# Designing a minibinder against a PRC-barrel protein

The target is a PRC-barrel domain-containing protein from Ermolyevavirinae.

Target sequence: MNKFKCVASSIRPDRNGNAFTLESIKKFENLEKPILVNYDQSRVVGRVTDAEVVDGKLIVSGELVVDITDLFVAPSFRSIDAYVEPDSDTLVHTNIEVMSYGLTTSHSDYEATPVEFLKED

Starting binder sequence: GAPITEAELKEAIRTIKRVARQVLAERGRRLTQPIRISKESDTRLFARVGDLFSINAYRDPETRQVARADIVDDPGGEGEPRETVYIPPRPR

The two are predicted to dock like this:
């Protein structure tokens, strides 16, 4: 397994018109979740073992079975509560259920960074 | 029924926003406060329109679109609907 770290998401509105409040994105903190290909539960390729929100960014680390660069770890969630401002098309998620993460080449979050593989001891 | 998708949720919210604007316009007002949405079930969304009123939006399981909106003159949803808005299905 290859250890990695990256920014998975943030409270900044994303390319798909979705945003997390700080309260909702903090739901990812301190949860261990699988990393899936195409969000397929039978295609587990790693796991997030640590997740922390720092300065509105969800910073994740964990392990992947691959060591390919230029990939992103993106959160997967179900929205429970949200709001929309009168003059905006952005859906702001205030309460969520954390599902998993996805390994992807396509990221929606403007703050997301590619996986960075960490050196062995 | 099948769980509501992100695309279906966004479309339902667009419909709710349009209904809220229509109700407010009939009362000589504009939409100036956020609409807060809670999923009550896969077929029912509850929307609080600022501090003014609420909307119960019911999705048709066949079309998977909002087909009916009950307007309640309480932002918390207490009481009987003041009016009901029927929404014709949009072509796919």
């Amino acid at each position: 397994m290859n250890k990695f770290k990256c920014v998975a998401s943030s409270i900044r509105p994303d390319r798909n018109g979705n945003a997390f409040t700080l309260e909702s994105i903090k739901k990812f903190e301190n949860l261990e979740k699988p990393i899936l290909v195409n969000y397929d539960q039978s295609r587990v390729v790693g796991r997030v073992t640590d997740a922390e929100v720092v300065d509105g960014k969800l910073i994740v680390s964990g392990e992947l079975v691959v060591d390919i660069t230029d990939l992103f770890v993106a959160p997967s969630f179900r929205s429970i509560d949200a709001y929309v401002e009168p003059d905006s098309d952005t859906l702001v998620h205030t309460n969520i259920e954390v599902m998993s993460y996805g390994l992807t080449t396509s990221h929606s979050d403007y703050e997301a960074t590619p996986v960075e593989f960490l050196k062995e001891d | 029924g099948a769980p509501i998708t992100e695309a279906e949720l966004k479309e339902a919210i667009r419909t709710i926003k349009r209904v809220a604007r229509q109700v407010l316009a009939e009362r000589g007002r504009r939409l100036t406060q956020p609409i807060r949405i809670s999923k009550e079930s896969d077929t029912r969304l509850f929307a609080r329109v600022g501090d003014l009123f609420s909307i119960n939006a019911y999705r048709d399981p066949e079309t998977r679109q909002v087909a009916r909106a009950d307007i309640v003159d309480d932002p918390g949803g207490e009481g009987e609907p003041r009016e009901t808005v029927y929404i014709p299905p949009r072509p796919r």

Every structure and binding outcome here is a computed prediction rather than a measurement.

## 1. Lys39→Val

Lys39, on the binder's first strand, holds its positive charge close to another, that of target Arg78. With valine in its place, the design scores far above the start and becomes the current lead.

Val39 rests against target Ile80, and their backbones now share a hydrogen bond. The gain probably comes both from removing the repulsion and from valine's β-branched shape, which suits a strand pairing with the target's own.

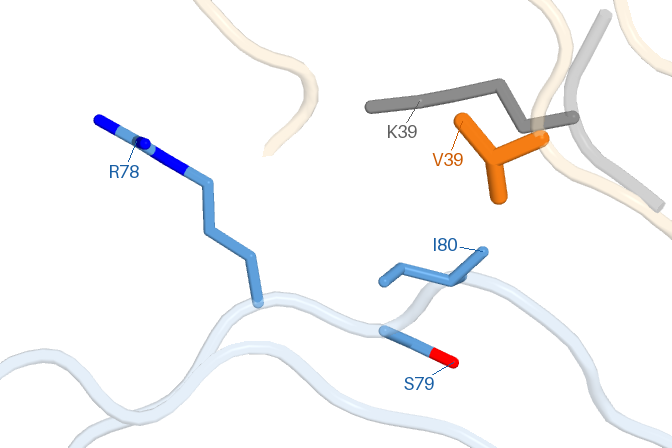
Lys39→Val, with the old side chain in gray, the new one in orange, and target Arg78, Ser79 and Ile80 in blue. These views use one predicted model apiece and draw its polar contacts as dashes; a bond that most other predictions lack is treated as absent in the text.

## 2. Arg36→Lys

On the same binder strand, Arg36 only grazes target Ala82 and Tyr83. Lysine here is predicted to diminish binding sharply, so arginine stays.

Lys36 brushes the same residues, but the binder shifts on the target. The contacts do not explain so large a loss. Since the charge is unchanged, arginine's flat guanidinium group may supply something that lysine's amine cannot.

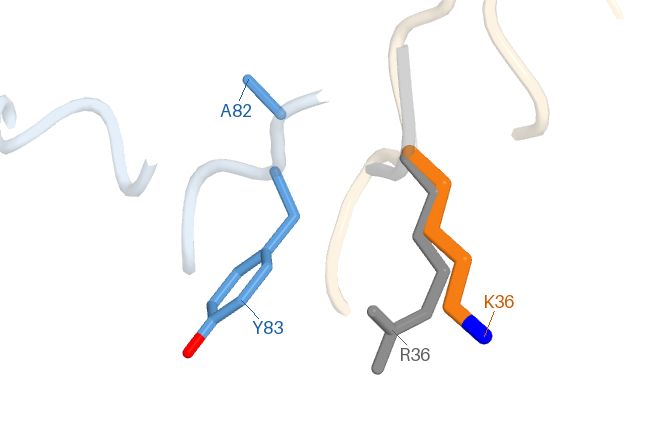
Arg36→Lys beside target Ala82 and Tyr83.

## 3. Val39→His

The current lead's Val39 meets target Ile80 through both packing and a backbone hydrogen bond. The modelled interaction gets weaker with histidine, and valine is retained.

His39 keeps that bond and adds one to the backbone of target Ser79, but the packing against Ile80 disappears, as does that of binder Glu6 against target Asn18. A compact nonpolar fit seems worth more here than an extra polar contact.

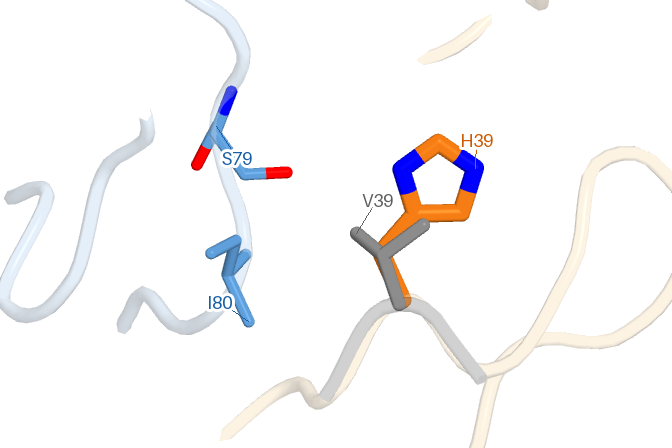
Val39→His with target Ser79 and Ile80.

## 4. Leu9→Tyr

Leu9, in the binder's first helix, leans on target Leu91. Tyrosine is predicted to be tolerated without real benefit, and it is not carried forward.

Tyr9 still meets Leu91 and also reaches target Ser79, adding packing and a hydrogen bond. Meanwhile, binder Glu6, Lys10 and Ile13 lose contacts with target Asn18, Gly17 and Val84, respectively. The larger ring's gains may be cancelled by these losses along the helix.

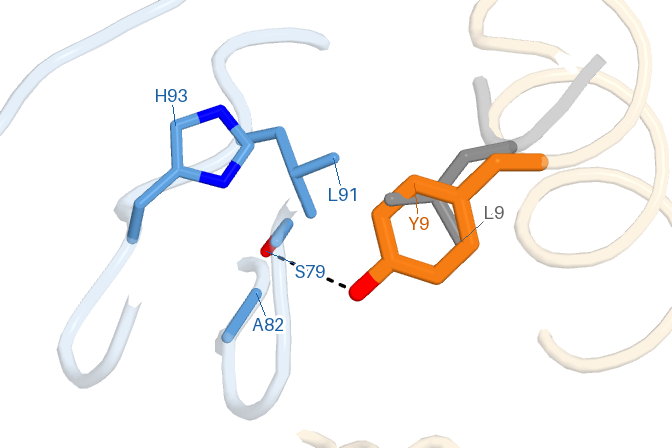
Leu9→Tyr among target Ser79, Ala82, Leu91 and His93.

## 5. Ile37→Thr

Ile37 sits midway along the binder's first strand, its backbone hydrogen-bonded to that of target Ala82. The threonine design scores far below the current lead and is dropped.

The prediction cannot place this binder reliably, so its contacts are unknown. Threonine keeps the β-branch but is smaller and carries a hydroxyl, which suggests that this position needs nonpolar bulk.

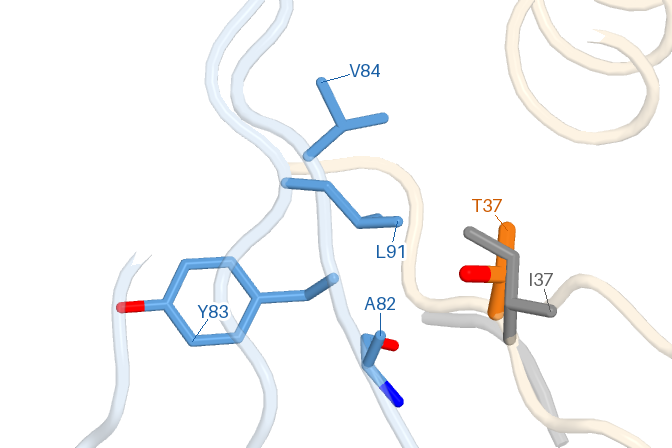
Ile37→Thr, laid onto the current lead's pose, with target Ala82, Tyr83, Val84 and Leu91.

## 6. Ile35→Val

Earlier in that strand, binder Ile35 pairs backbone to backbone with target Val84. Shortening it to valine leaves the score about level, and the current lead stands.

The hydrogen bond survives, and binder Lys17 gains contact with Val84. Both side chains are nonpolar and β-branched, so isoleucine's extra carbon appears dispensable.

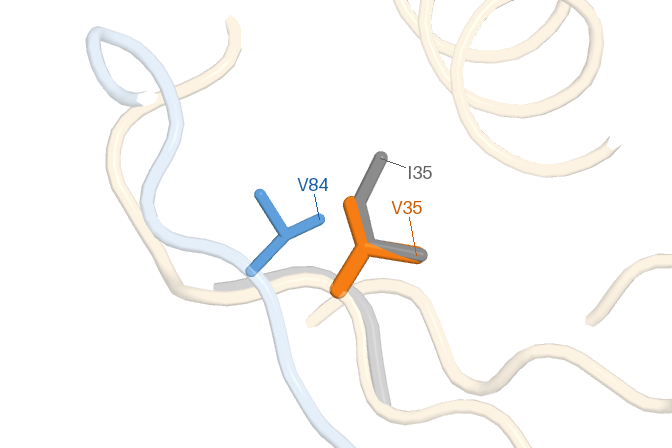
Ile35→Val next to target Val84.

## 7. Ile37→Leu

Binder Ile37, the backbone partner of target Ala82, now becomes leucine. The design is neither superior nor inferior by the score, so isoleucine remains.

Leu37 preserves the pairing, while binder Lys10 picks up contact with target Leu91. Set beside the threonine result, this suggests that hydrophobic volume matters more at position 37 than where the side chain branches.

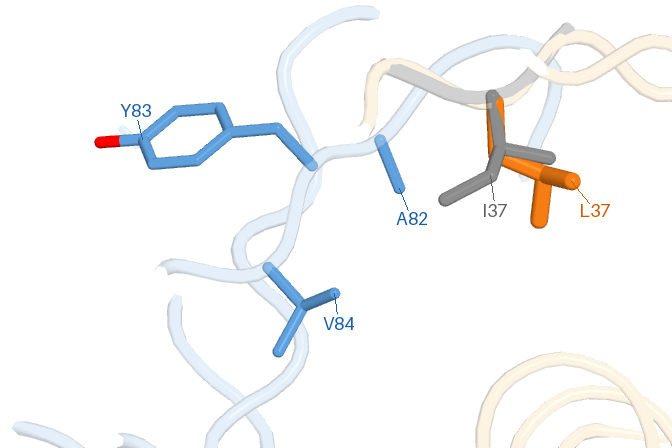
Ile37→Leu alongside target Ala82, Tyr83 and Val84.

## 8. Arg36→Tyr

Tyrosine replaces the binder strand's Arg36, which makes only glancing contact with target Ala82 and Tyr83. This replacement is predicted to boost binding, and it joins Val39 in the current lead.

Tyr36 settles against Tyr83, although binder Glu6 loses its packing with target Asn18. Contact between the aromatic side chains is the likely benefit. A preference for broad, flat groups would also fit the order at this position: tyrosine, then arginine, then lysine.

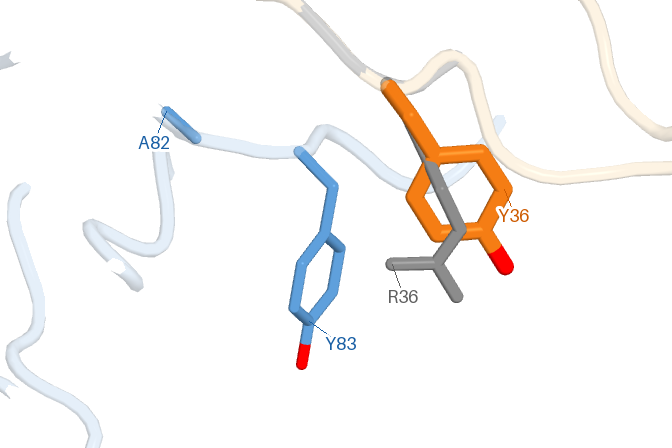
Arg36→Tyr with target Ala82 and Tyr83.

## 9. Lys17→Arg

From the binder's first helix, Lys17 reaches a target loop, hydrogen-bonding to the backbone of Glu85, Pro86 and Ser88 and lying against Pro86. With arginine, the modelled interaction is essentially unchanged, and lysine is kept.

Arg17 retains those bonds and forms a salt bridge with target Asp89, but gives up the proline packing. Binder Lys10 also gains a hydrogen bond to target Asn18, and binder Arg21 a salt bridge to target Asp87. Such polar contacts may add little because they compete with water.

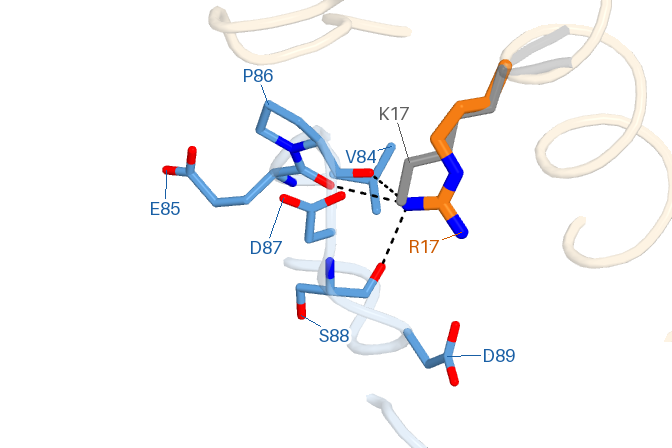
Lys17→Arg beside the target stretch from Val84 to Asp89.

## 10. Glu6→Arg

Glu6, near the start of the binder's first helix, hydrogen-bonds to target Asn18. Reversing its charge with arginine is predicted to be neutral, leaving the current lead in place.

Arg6 exchanges that bond for contact with target Phe77. The new packing plausibly just offsets what is lost, and a negative charge does not seem necessary here.

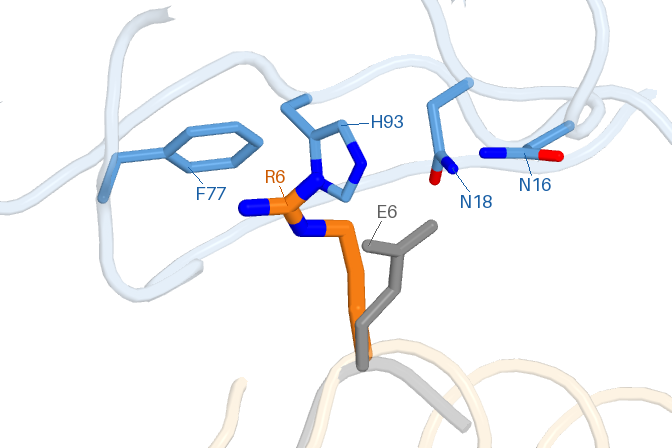
Glu6→Arg among target Asn16, Asn18, Phe77 and His93.

## 11. Gly79→Glu

Gly79 lies in a binder loop and has no lasting contact with the target. The glutamate design scores about level with the current lead and is not adopted.

Glu79 finds no consistent partner either, probably because it lies too far from the interface.

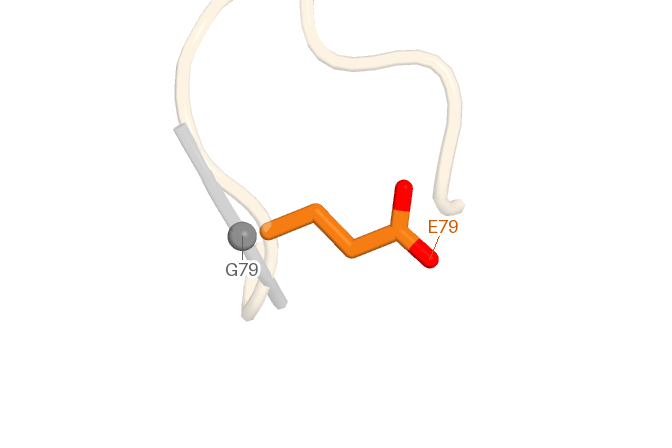
Gly79→Glu, with no target residue close enough to be drawn.

## 12. Arg21→Trp

Arg21, further along the binder's first helix, donates a hydrogen bond to the backbone of target Pro86. Tryptophan is predicted to be damaging, so arginine stays.

Trp21 merely skims Pro86. Binder Lys17 loses its bonds to the backbone of target Glu85 and Pro86, and binder Ile13 loses contact with target Val84. A new salt bridge from Lys17 to target Asp89 and contact between binder Pro34 and target Tyr83 do not compensate. The bulky ring seems to disturb how the helix meets the loop.

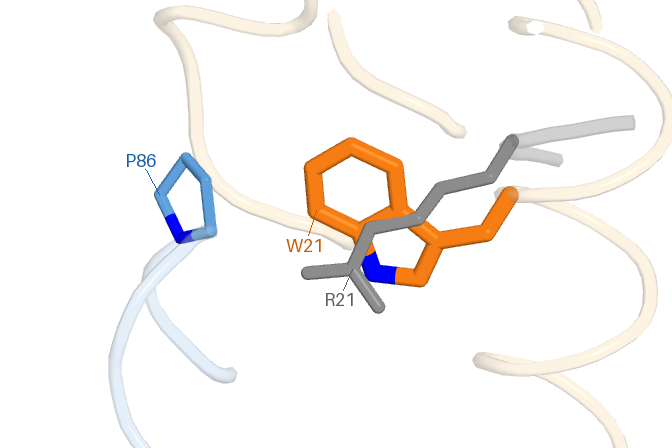
Arg21→Trp near target Pro86.

## 13. Val39→Trp

Binder Val39, whose backbone pairs with target Ile80, is replaced with tryptophan. The result is inferior by the score, and the current lead keeps valine.

Trp39 maintains the pairing and spreads over target Ile80, Asp81 and Ala82, while binder Lys10 gains a hydrogen bond to target Asn18. These added contacts do not explain the decline. Valine may simply fit the strand better than the larger lysine, histidine or tryptophan, none of which is β-branched.

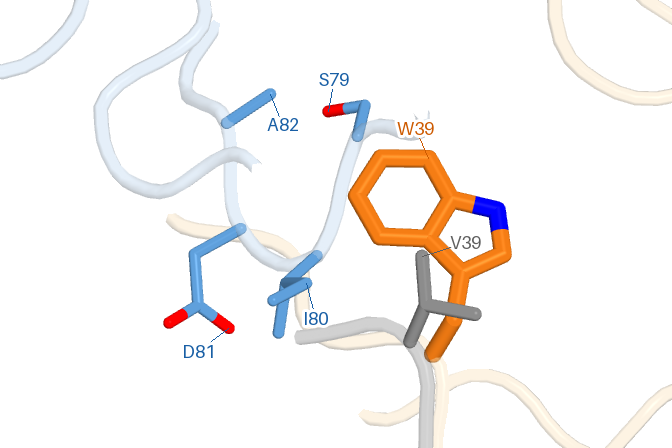
Val39→Trp with target Ser79, Ile80, Asp81 and Ala82.

## 14. Ile13→Leu

In the binder's first helix, Ile13 nestles against target Val84 and Leu91. Its isomer leucine makes the modelled interaction weaker and is set aside.

Leu13 touches both residues too, and binder Lys10 gains contact with Leu91, so no lost partner accounts for the result. Isoleucine's shape may match this nonpolar patch more closely.

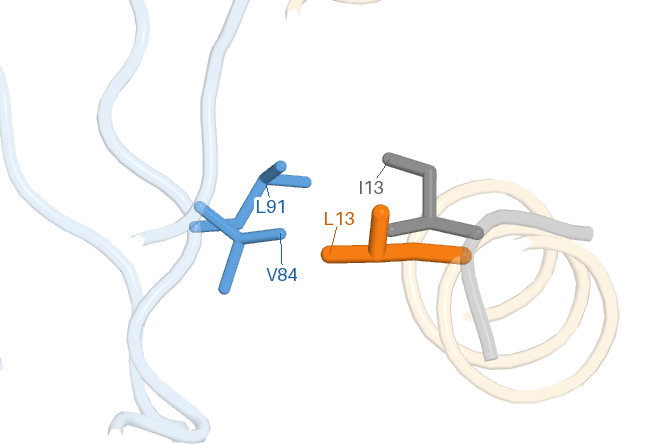
Ile13→Leu against target Val84 and Leu91.

## 15. Glu6→Val

Valine takes the place of the binder helix's Glu6, the hydrogen-bond partner of target Asn18. The replacement is predicted to be advantageous, and this design becomes the current lead.

Val6 gives up the bond and sits against target Phe77, while binder Lys10 gains contact with target Leu91. Arginine also reaches Phe77 without improving the score, so the benefit probably comes from meeting the ring with a small, uncharged side chain.

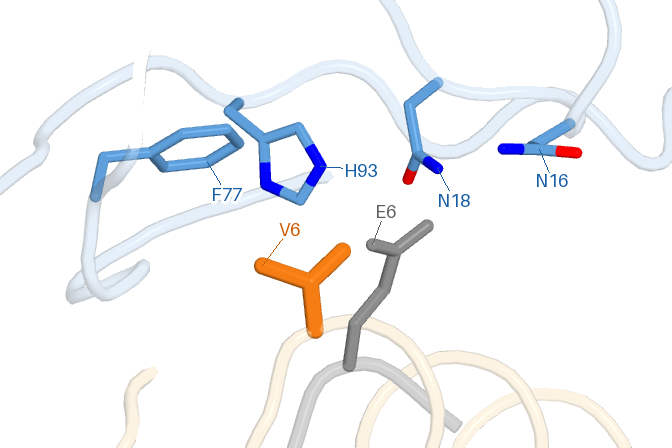
Glu6→Val among target Asn16, Asn18, Phe77 and His93.

## 16. Pro3→Asp

Pro3, in the binder's opening loop, rests against target Arg78. Aspartate makes little difference to predicted binding, and proline is retained.

Despite their opposite charges, Asp3 hardly reaches Arg78 and forms no salt bridge. This end of the chain may be too mobile for either residue to matter much.

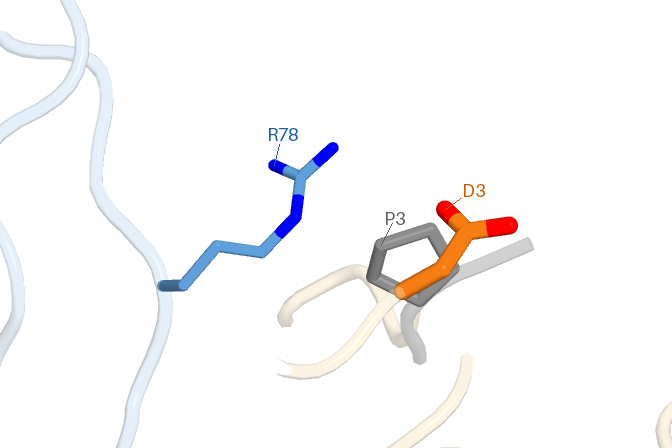
Pro3→Asp near target Arg78.

## The final design

The best design overall is design 15, which carries Glu6→Val/Arg36→Tyr/Lys39→Val. It scores far above the start, and its interface is predicted with confidence.

Final binder sequence: GAPITVAELKEAIRTIKRVARQVLAERGRRLTQPIYISVESDTRLFARVGDLFSINAYRDPETRQVARADIVDDPGGEGEPRETVYIPPRPR

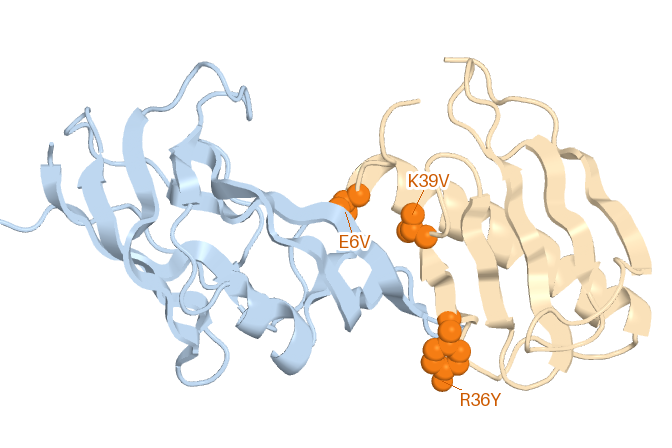
The whole final complex, with the target in pale blue, the binder in pale orange, and side chains that differ from the start as orange spheres.

## What this target wants from a binder

The predictions favor a paired strand, with binder positions 35, 37 and 39 hydrogen-bonded to the backbone of target Val84, Ala82 and Ile80. Side chains still matter along it: isoleucine or valine suits position 35, isoleucine or leucine suits 37, and compact valine does best at 39. At 36, the favored residue is a tyrosine against target Tyr83.

On the binder helix, they favor nonpolar contacts: Val6 against target Phe77, leucine or tyrosine at 9 against target Leu91, and Ile13 against target Val84 and Leu91. Lysine or arginine at 17 and arginine at 21 then donate hydrogen bonds to the target's loop backbone around Pro86.

The predictions argue against a positive charge at binder position 39 beside target Arg78, rings at 39, tryptophan at 21 and a small polar residue at 37. Even the conservative-looking lysine at 36 and leucine at 13 are disfavored. Additional hydrogen bonds and salt bridges do not reliably improve predicted binding, whereas every retained replacement trades a charged side chain for one that fits against a hydrophobic or aromatic target residue.